How can a binder cover a surface where greasy side chains lie among charged ones? This site on a response regulator receiver domain-containing protein from Rikenellaceae mixes hydrophobic patches with acidic and basic groups, which are costly to bury without a partner. Every structure and binding outcome here is computed rather than measured.

Target sequence: MKILVVEDDEVTLKALEYRLRLSGYDISIASDGEVATKLIKGETFDLIVSDILMPHANGMELLNLVRREMKLSTPFIVMSFLGQPGNTRKAMEIGASDYVEKPIDVDELIAKIEKYKR

The starting design, a 78-residue minibinder that meets the target with two helices: SRSSKSGDDDDAEDEEALELLLQIIFAMMSIMRRLRRRIREDGDEEAAELYKIIKRGYEGVKDLYRRVERRKRRRRRQ

Structure prediction before any mutation:
């Protein structure tokens, strides 16, 4: 299962990469939306996990790229703080598949990823 | 090791340290998430205090990771 993880805090991103690879996933990472956009356009992913709020590109733009421009149904999980219900709601309206609350419990994230494993 | 000092030994030590720091970081993330649940669901004041302590340590461990990674990158630029 090939997963793209998008998170602007590079240390948090490395921690997620480390733990998810231990679970047997094939992980690609992006620390900003431009890198993420290039990867999404150049490769096929089975699932995308992305932070909603990033300084140089927000996850809403990535979600819109995947759903509206590329017309892909790739499972897309957003990571958000509970205190941002408007952003989470907007992501679900655009077509996000699911969300996880930050701070990330990696076991919770893995359980949600497994829901979309085919 | 004290018996052998070379750039390769320093690189191996830094790589091992980075892996251990990542294990610590995601464990702290998991602890913070569980504490947030206790705060929200139970109003647990002790969990709120522990969350602040763990979050401060978590930020410190991330800073340490960045320092070790930067030192490792400098060594590889020769």

Each mutant is made from the template, the best design so far. Replacements are always in the binder.

Problem 1. Is predicted binding tighter or looser after R40→N + Y65→S? R40, on helix 1, lies against target L82 and forms a salt bridge with target E101. Y65, on helix 2, covers target V11.

Solution. Far looser, by prediction, so the template stays. No reliable pose emerges to show new contacts. Shortening both side chains may remove support from opposite ends of the interface.

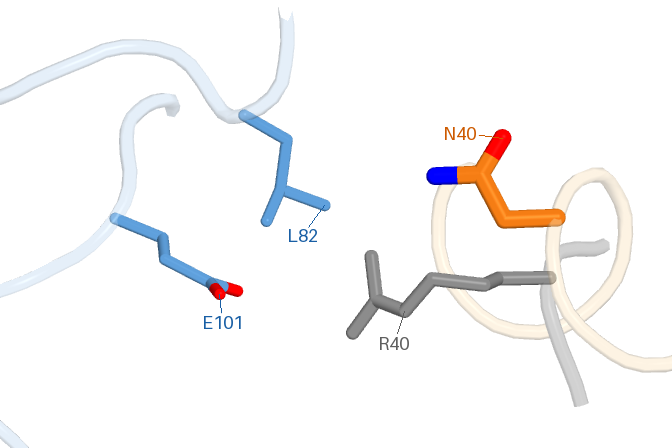
R40→N near target L82 and E101, with the old side chain gray, the new one orange and target residues blue. Only one of the repeated predictions is pictured each time, with dashes for its possible hydrogen bonds; the discussion ignores those that don't recur across predictions.

Problem 2. Would swapping the template for Y51→F + K62→Q improve the binder? On helix 2, Y51 rests on target P103, while K62 pairs with target D9 and touches target V11.

Solution. No, it is a predicted setback. F51 only grazes target P103. Q62 keeps the valine contact but trades the salt bridge for a hydrogen bond, and binder I25 also reaches target V11. Weaker packing or lost charge pairing could be responsible.

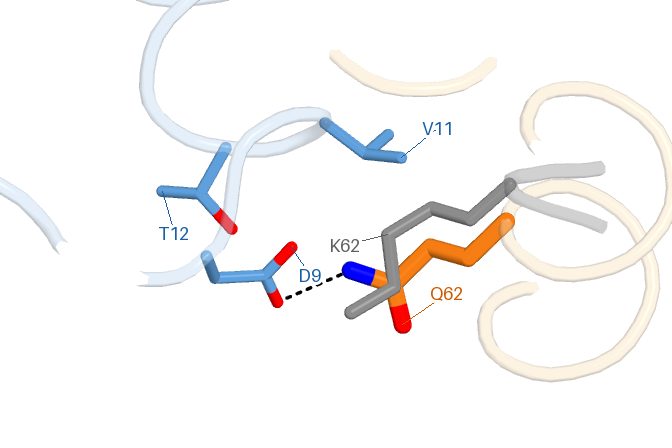
K62→Q with target D9, V11 and T12.

Problem 3. Assess whether R37→E + R66→S is likely to gain or lose affinity. R37, on helix 1, brushes target D105. R66, on helix 2, pairs with target D9 and contacts target V11.

Solution. Likely neither, and the template stands. E37 has no lasting contact, and S66 scarcely reaches target V11. Binder Y51 leaves target P103, while binder R33 gains a hydrogen bond to the backbone of target E101. Binder K62 may be partner enough for target D9.

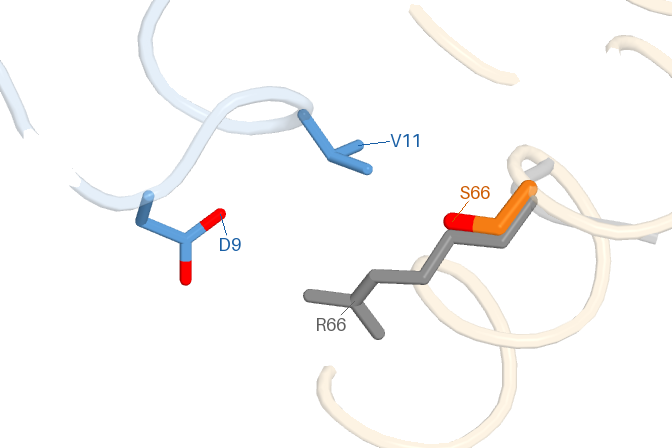
R66→S beside target D9 and V11.

Problem 4. Is Y51→F + K62→S a gain-of-affinity change? In the template, Y51 meets target P103, and K62 engages target D9 and V11.

Solution. No, predicted affinity falls, and the pose is too uncertain to read. Serine cannot supply lysine's charge or reach, but both mutants at 62 also carry F51, so the causes remain entangled.

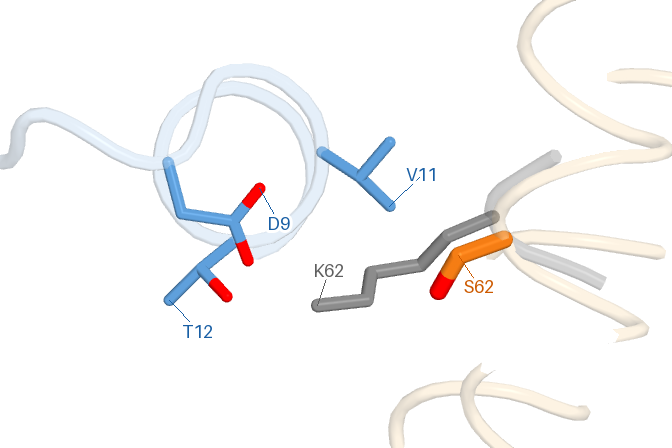
K62→S with target D9, V11 and T12.

Problem 5. Tighter or looser binding after R33→E + R40→W? R33, on helix 1, lies along target E101, P103 and D105, forming salt bridges with target E101 and E108. R40 meets target L82 and E101.

Solution. Looser, the prediction says, and the starting design remains the template. There is no dependable pose. Glutamate would plausibly be repelled by this acidic patch, though the bulky tryptophan may also contribute.

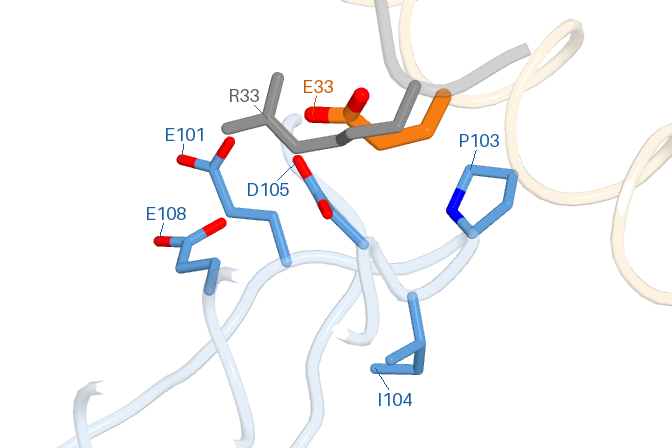
R33→E among target E101, P103, D105 and E108.

Problem 6. Would adopting S30→K + Y58→W improve on the template? S30, on helix 1, skims target I104 and D105. Y58, on helix 2, hydrogen-bonds to target T12.

Solution. Yes, a predicted improvement, and both replacements carry forward. K30 lies against target D105 and forms a salt bridge with target D107, whereas W58 only brushes target T12. A long cation reaching an acid is an appealing explanation, but neither replacement is tested alone.

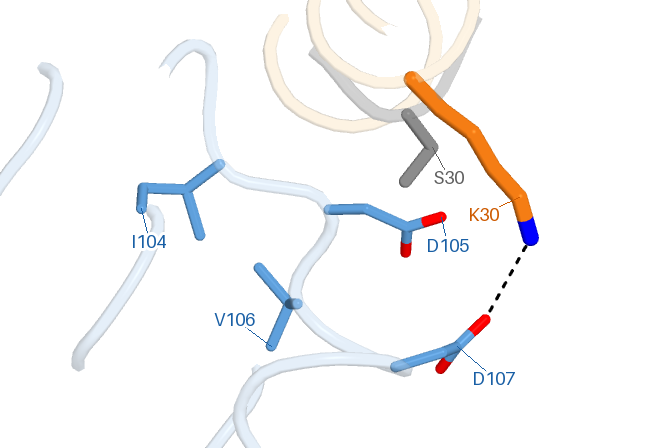
S30→K near target I104, D105 and D107.

Problem 7. Assess whether R40→Y + E41→Y is likely to gain or lose affinity. R40 touches target L82 and pairs with target E101, while its helix 1 neighbor E41 has no regular partner.

Solution. Likely to gain, and this mutant becomes the template. Y40 covers target L82 and G83, and Y41 joins it on that leucine. Binder R37 takes over the salt bridge to target E101 and binder R36 meets target F81, although binder Q23, K30 and M32 lose some packing. Together the rings may shelter a hydrophobic loop without sacrificing charge pairing.

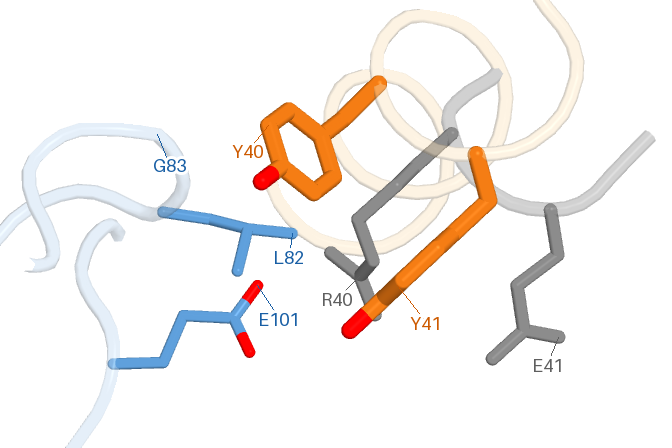
R40→Y + E41→Y with target L82, G83 and E101.

Problem 8. Is M29→D + R66→Y a gain-of-affinity change? M29, on helix 1, sits against target I104, and R66 against target V11.

Solution. No, predicted affinity drops sharply. D29 contacts target P103 instead, while Y66 stays on target V11. Binder I25 gains that valine too, but binder F26 loses target L16. Burying a short acid on nonpolar surface is the likelier cost, though the tyrosine cannot be cleared.

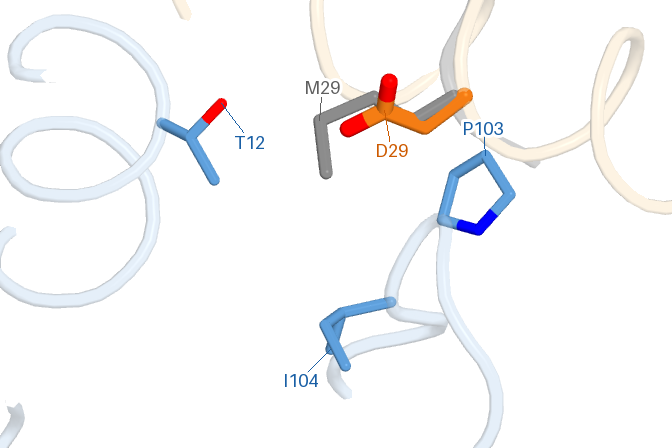
M29→D near target T12, P103 and I104.

Problem 9. Tighter or looser binding after Y41→R + E69→D? Y41 rests on target L82, and E69, on helix 2, just reaches target K14.

Solution. Looser, as modelled. Neither new side chain holds a target contact. Binder R37 loses packing against target E101, while binder M32 regains target P103. Uncovering the leucine probably matters more than losing the marginal contact at 69.

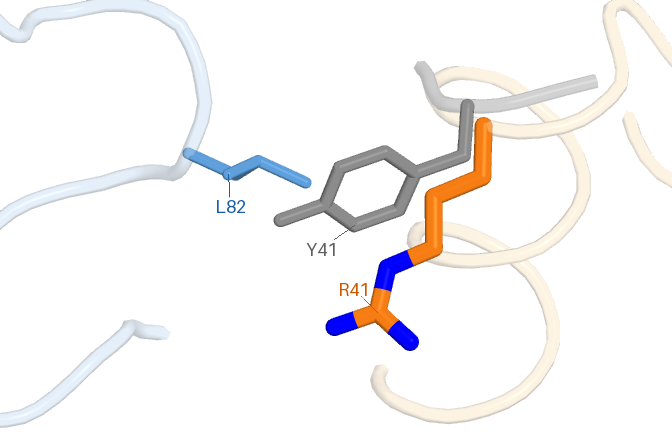
Y41→R beside target L82.

Problem 10. Would exchanging the template for M29→E + Y40→R be an improvement? M29 contacts target I104, and Y40 spans target L82 and G83.

Solution. No, a computed setback. E29 merely skirts target T12, P103 and I104, and R40 retains only target L82. Binder K30 and R66 gain salt bridges, but binder R37 loses target E101 and binder F26 loses target L16. An acid again seems a poor substitute for methionine, with the caveat that position 40 also changes.

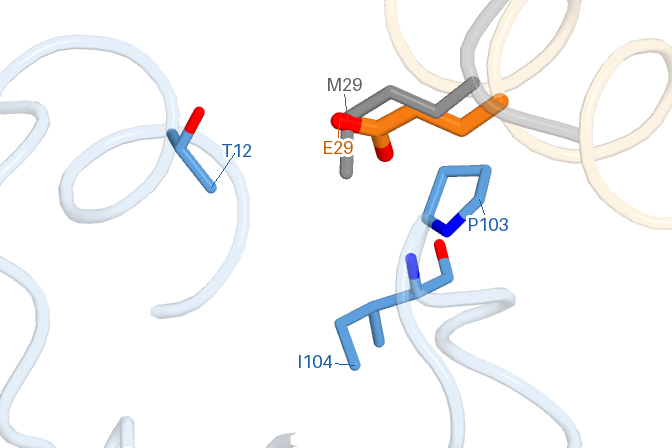
M29→E with target T12, P103 and I104.

Problem 11. Assess the likely effect of E19→H + Q23→E on affinity. On helix 1, E19 leans on target Y18, which Q23 touches only lightly.

Solution. A gain is likely, and both replacements enter the template. H19 stays against target Y18. E23 contacts the same ring, hydrogen-bonds to it and forms a salt bridge with target R19, while binder M32 returns to target P103. The pair may help by moving a negative charge to where it has partners.

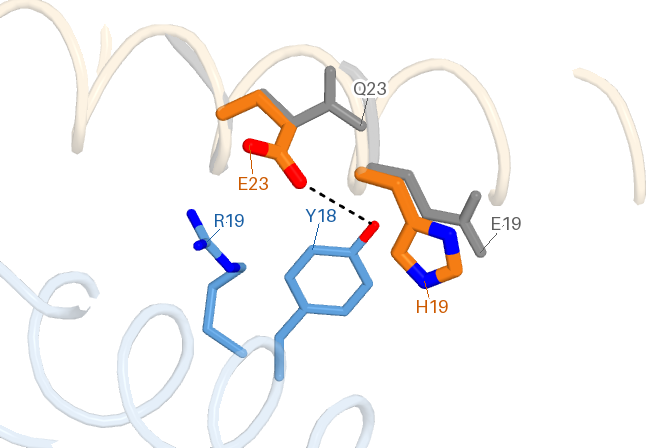
E19→H + Q23→E beside target Y18 and R19.

Problem 12. Is Y40→H a gain-of-affinity replacement? The tyrosine lies over target L82 and G83.

Solution. No, predicted affinity is about unchanged, and Y40 is retained. H40 keeps target L82 but lets go of target G83, which suggests that the glycine contact adds little.

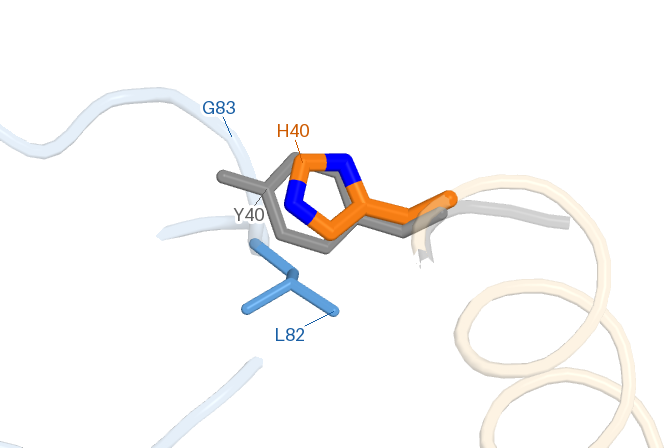
Y40→H with target L82 and G83.

Problem 13. Tighter or looser binding after W58→R + Y65→E? W58 grazes target D9 and T12, and Y65 covers target V11.

Solution. Much looser, by prediction. R58 pairs with target D9 and touches target V11, but E65 leaves that valine and only brushes target K14. Among other shifts, binder E23 loses its hydrogen bond to target Y18. Both mutants lacking Y65 fare very badly, which implicates its ring without isolating it.

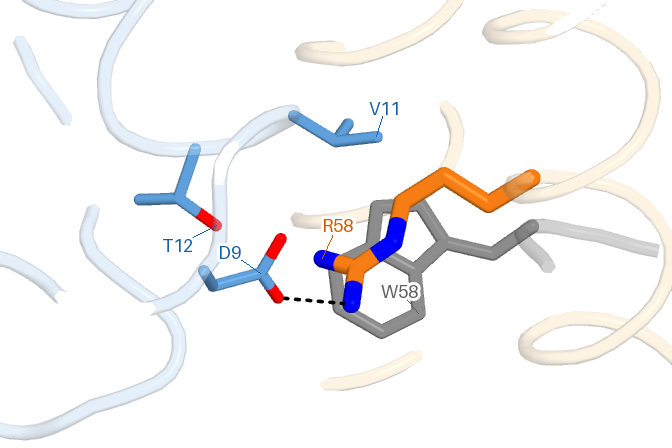
W58→R near target D9, V11 and T12.

Problem 14. Would swapping the template for F26→L improve the binder? F26, on helix 1, nestles among target A15, L16, R19 and V106.

Solution. Yes, a predicted improvement, and L26 is kept. It holds target A15, R19 and V106 but releases target L16. Binder M29 shifts from target P103 to T12, and binder K30 and R33 gain packing, though R33 loses hydrogen bonds to the target backbone. The smaller hydrophobe may let the helix settle more comfortably.

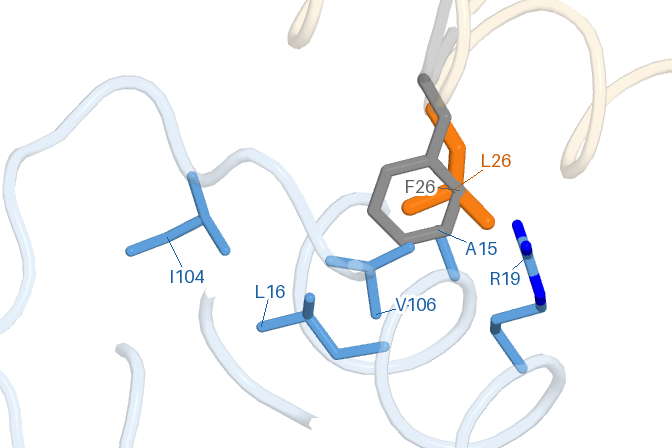
F26→L among target A15, L16, R19 and V106.

Problem 15. Assess whether D42→E + V61→A is likely to gain or lose affinity. Neither D42, on helix 1, nor V61, on helix 2, consistently touches the target.

Solution. Affinity probably holds, and the template is unchanged. E42 and A61 also lack stable target contacts, so these modest changes presumably go unfelt at the interface.

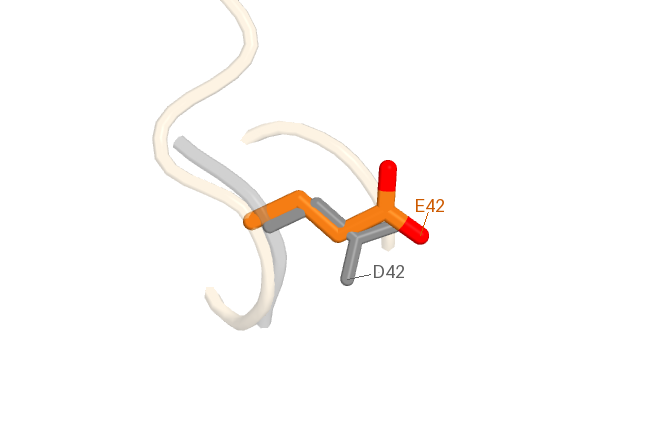
D42→E on the binder.

Problem 16. Is R33→S + Y40→R a gain-of-affinity change? R33 runs along target E101, P103 and D105 and pairs with target E101 and E108. Y40 covers target L82 and G83.

Solution. No, computed affinity stays about level, and neither replacement is kept. S33 hardly reaches target P103 and D105, while R40 contacts target L82. Binder R37 switches its salt bridge from target E101 to E108, perhaps compensating, and binder R36 loses a backbone hydrogen bond. The contacts do not fully explain this tolerance.

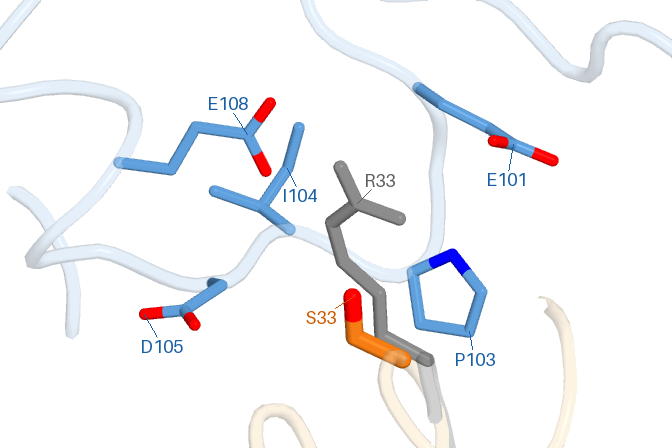
R33→S near target E101, P103, D105 and E108.

The best design is the mutant from Problem 14, carrying E19→H + Q23→E + F26→L + S30→K + R40→Y + E41→Y + Y58→W. It is predicted to bind far better than the start, with a confidently modelled interface.

Its sequence: SRSSKSGDDDDAEDEEALHLLLEIILAMMKIMRRLRRRIYYDGDEEAAELYKIIKRGWEGVKDLYRRVERRKRRRRRQ

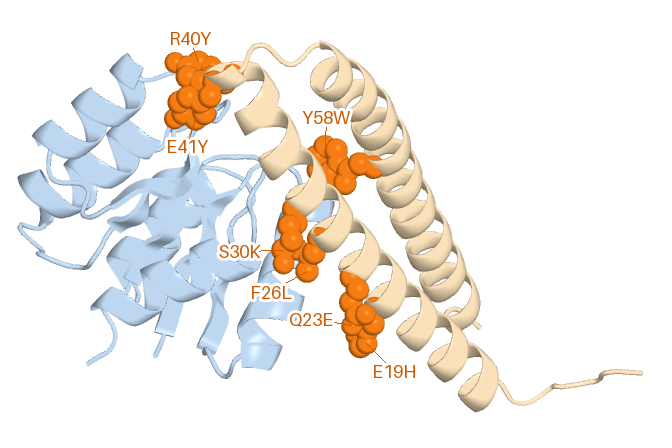
The final complex, with the target pale blue, the binder pale orange and side chains that differ from the start as orange spheres.

The predictions favor a binder whose helix 1 has a hydrophobic center. Binder L22 and L26 meet the target helix around A15, M29 covers target T12 and I104, and M32 rests on target P103. Leucine over phenylalanine at 26 is the only gain traced to a single replacement. Around this center, the favored pattern puts histidine at 19 and an acid at 23 by target Y18, with cations at 30 and 37 facing target D107 and E101. Rings at 40 and 41 cover target L82, although position 40 tolerates alternatives, and the well-connected R33 appears replaceable by serine.

On helix 2, the predictions favor keeping Y65 over target V11 and K62 beside target D9, possibly with Y51, while R66 seems dispensable. With the caution that paired replacements require, they argue against acids at 29 or 33, arginine at 41, and small polar or acidic side chains at 65.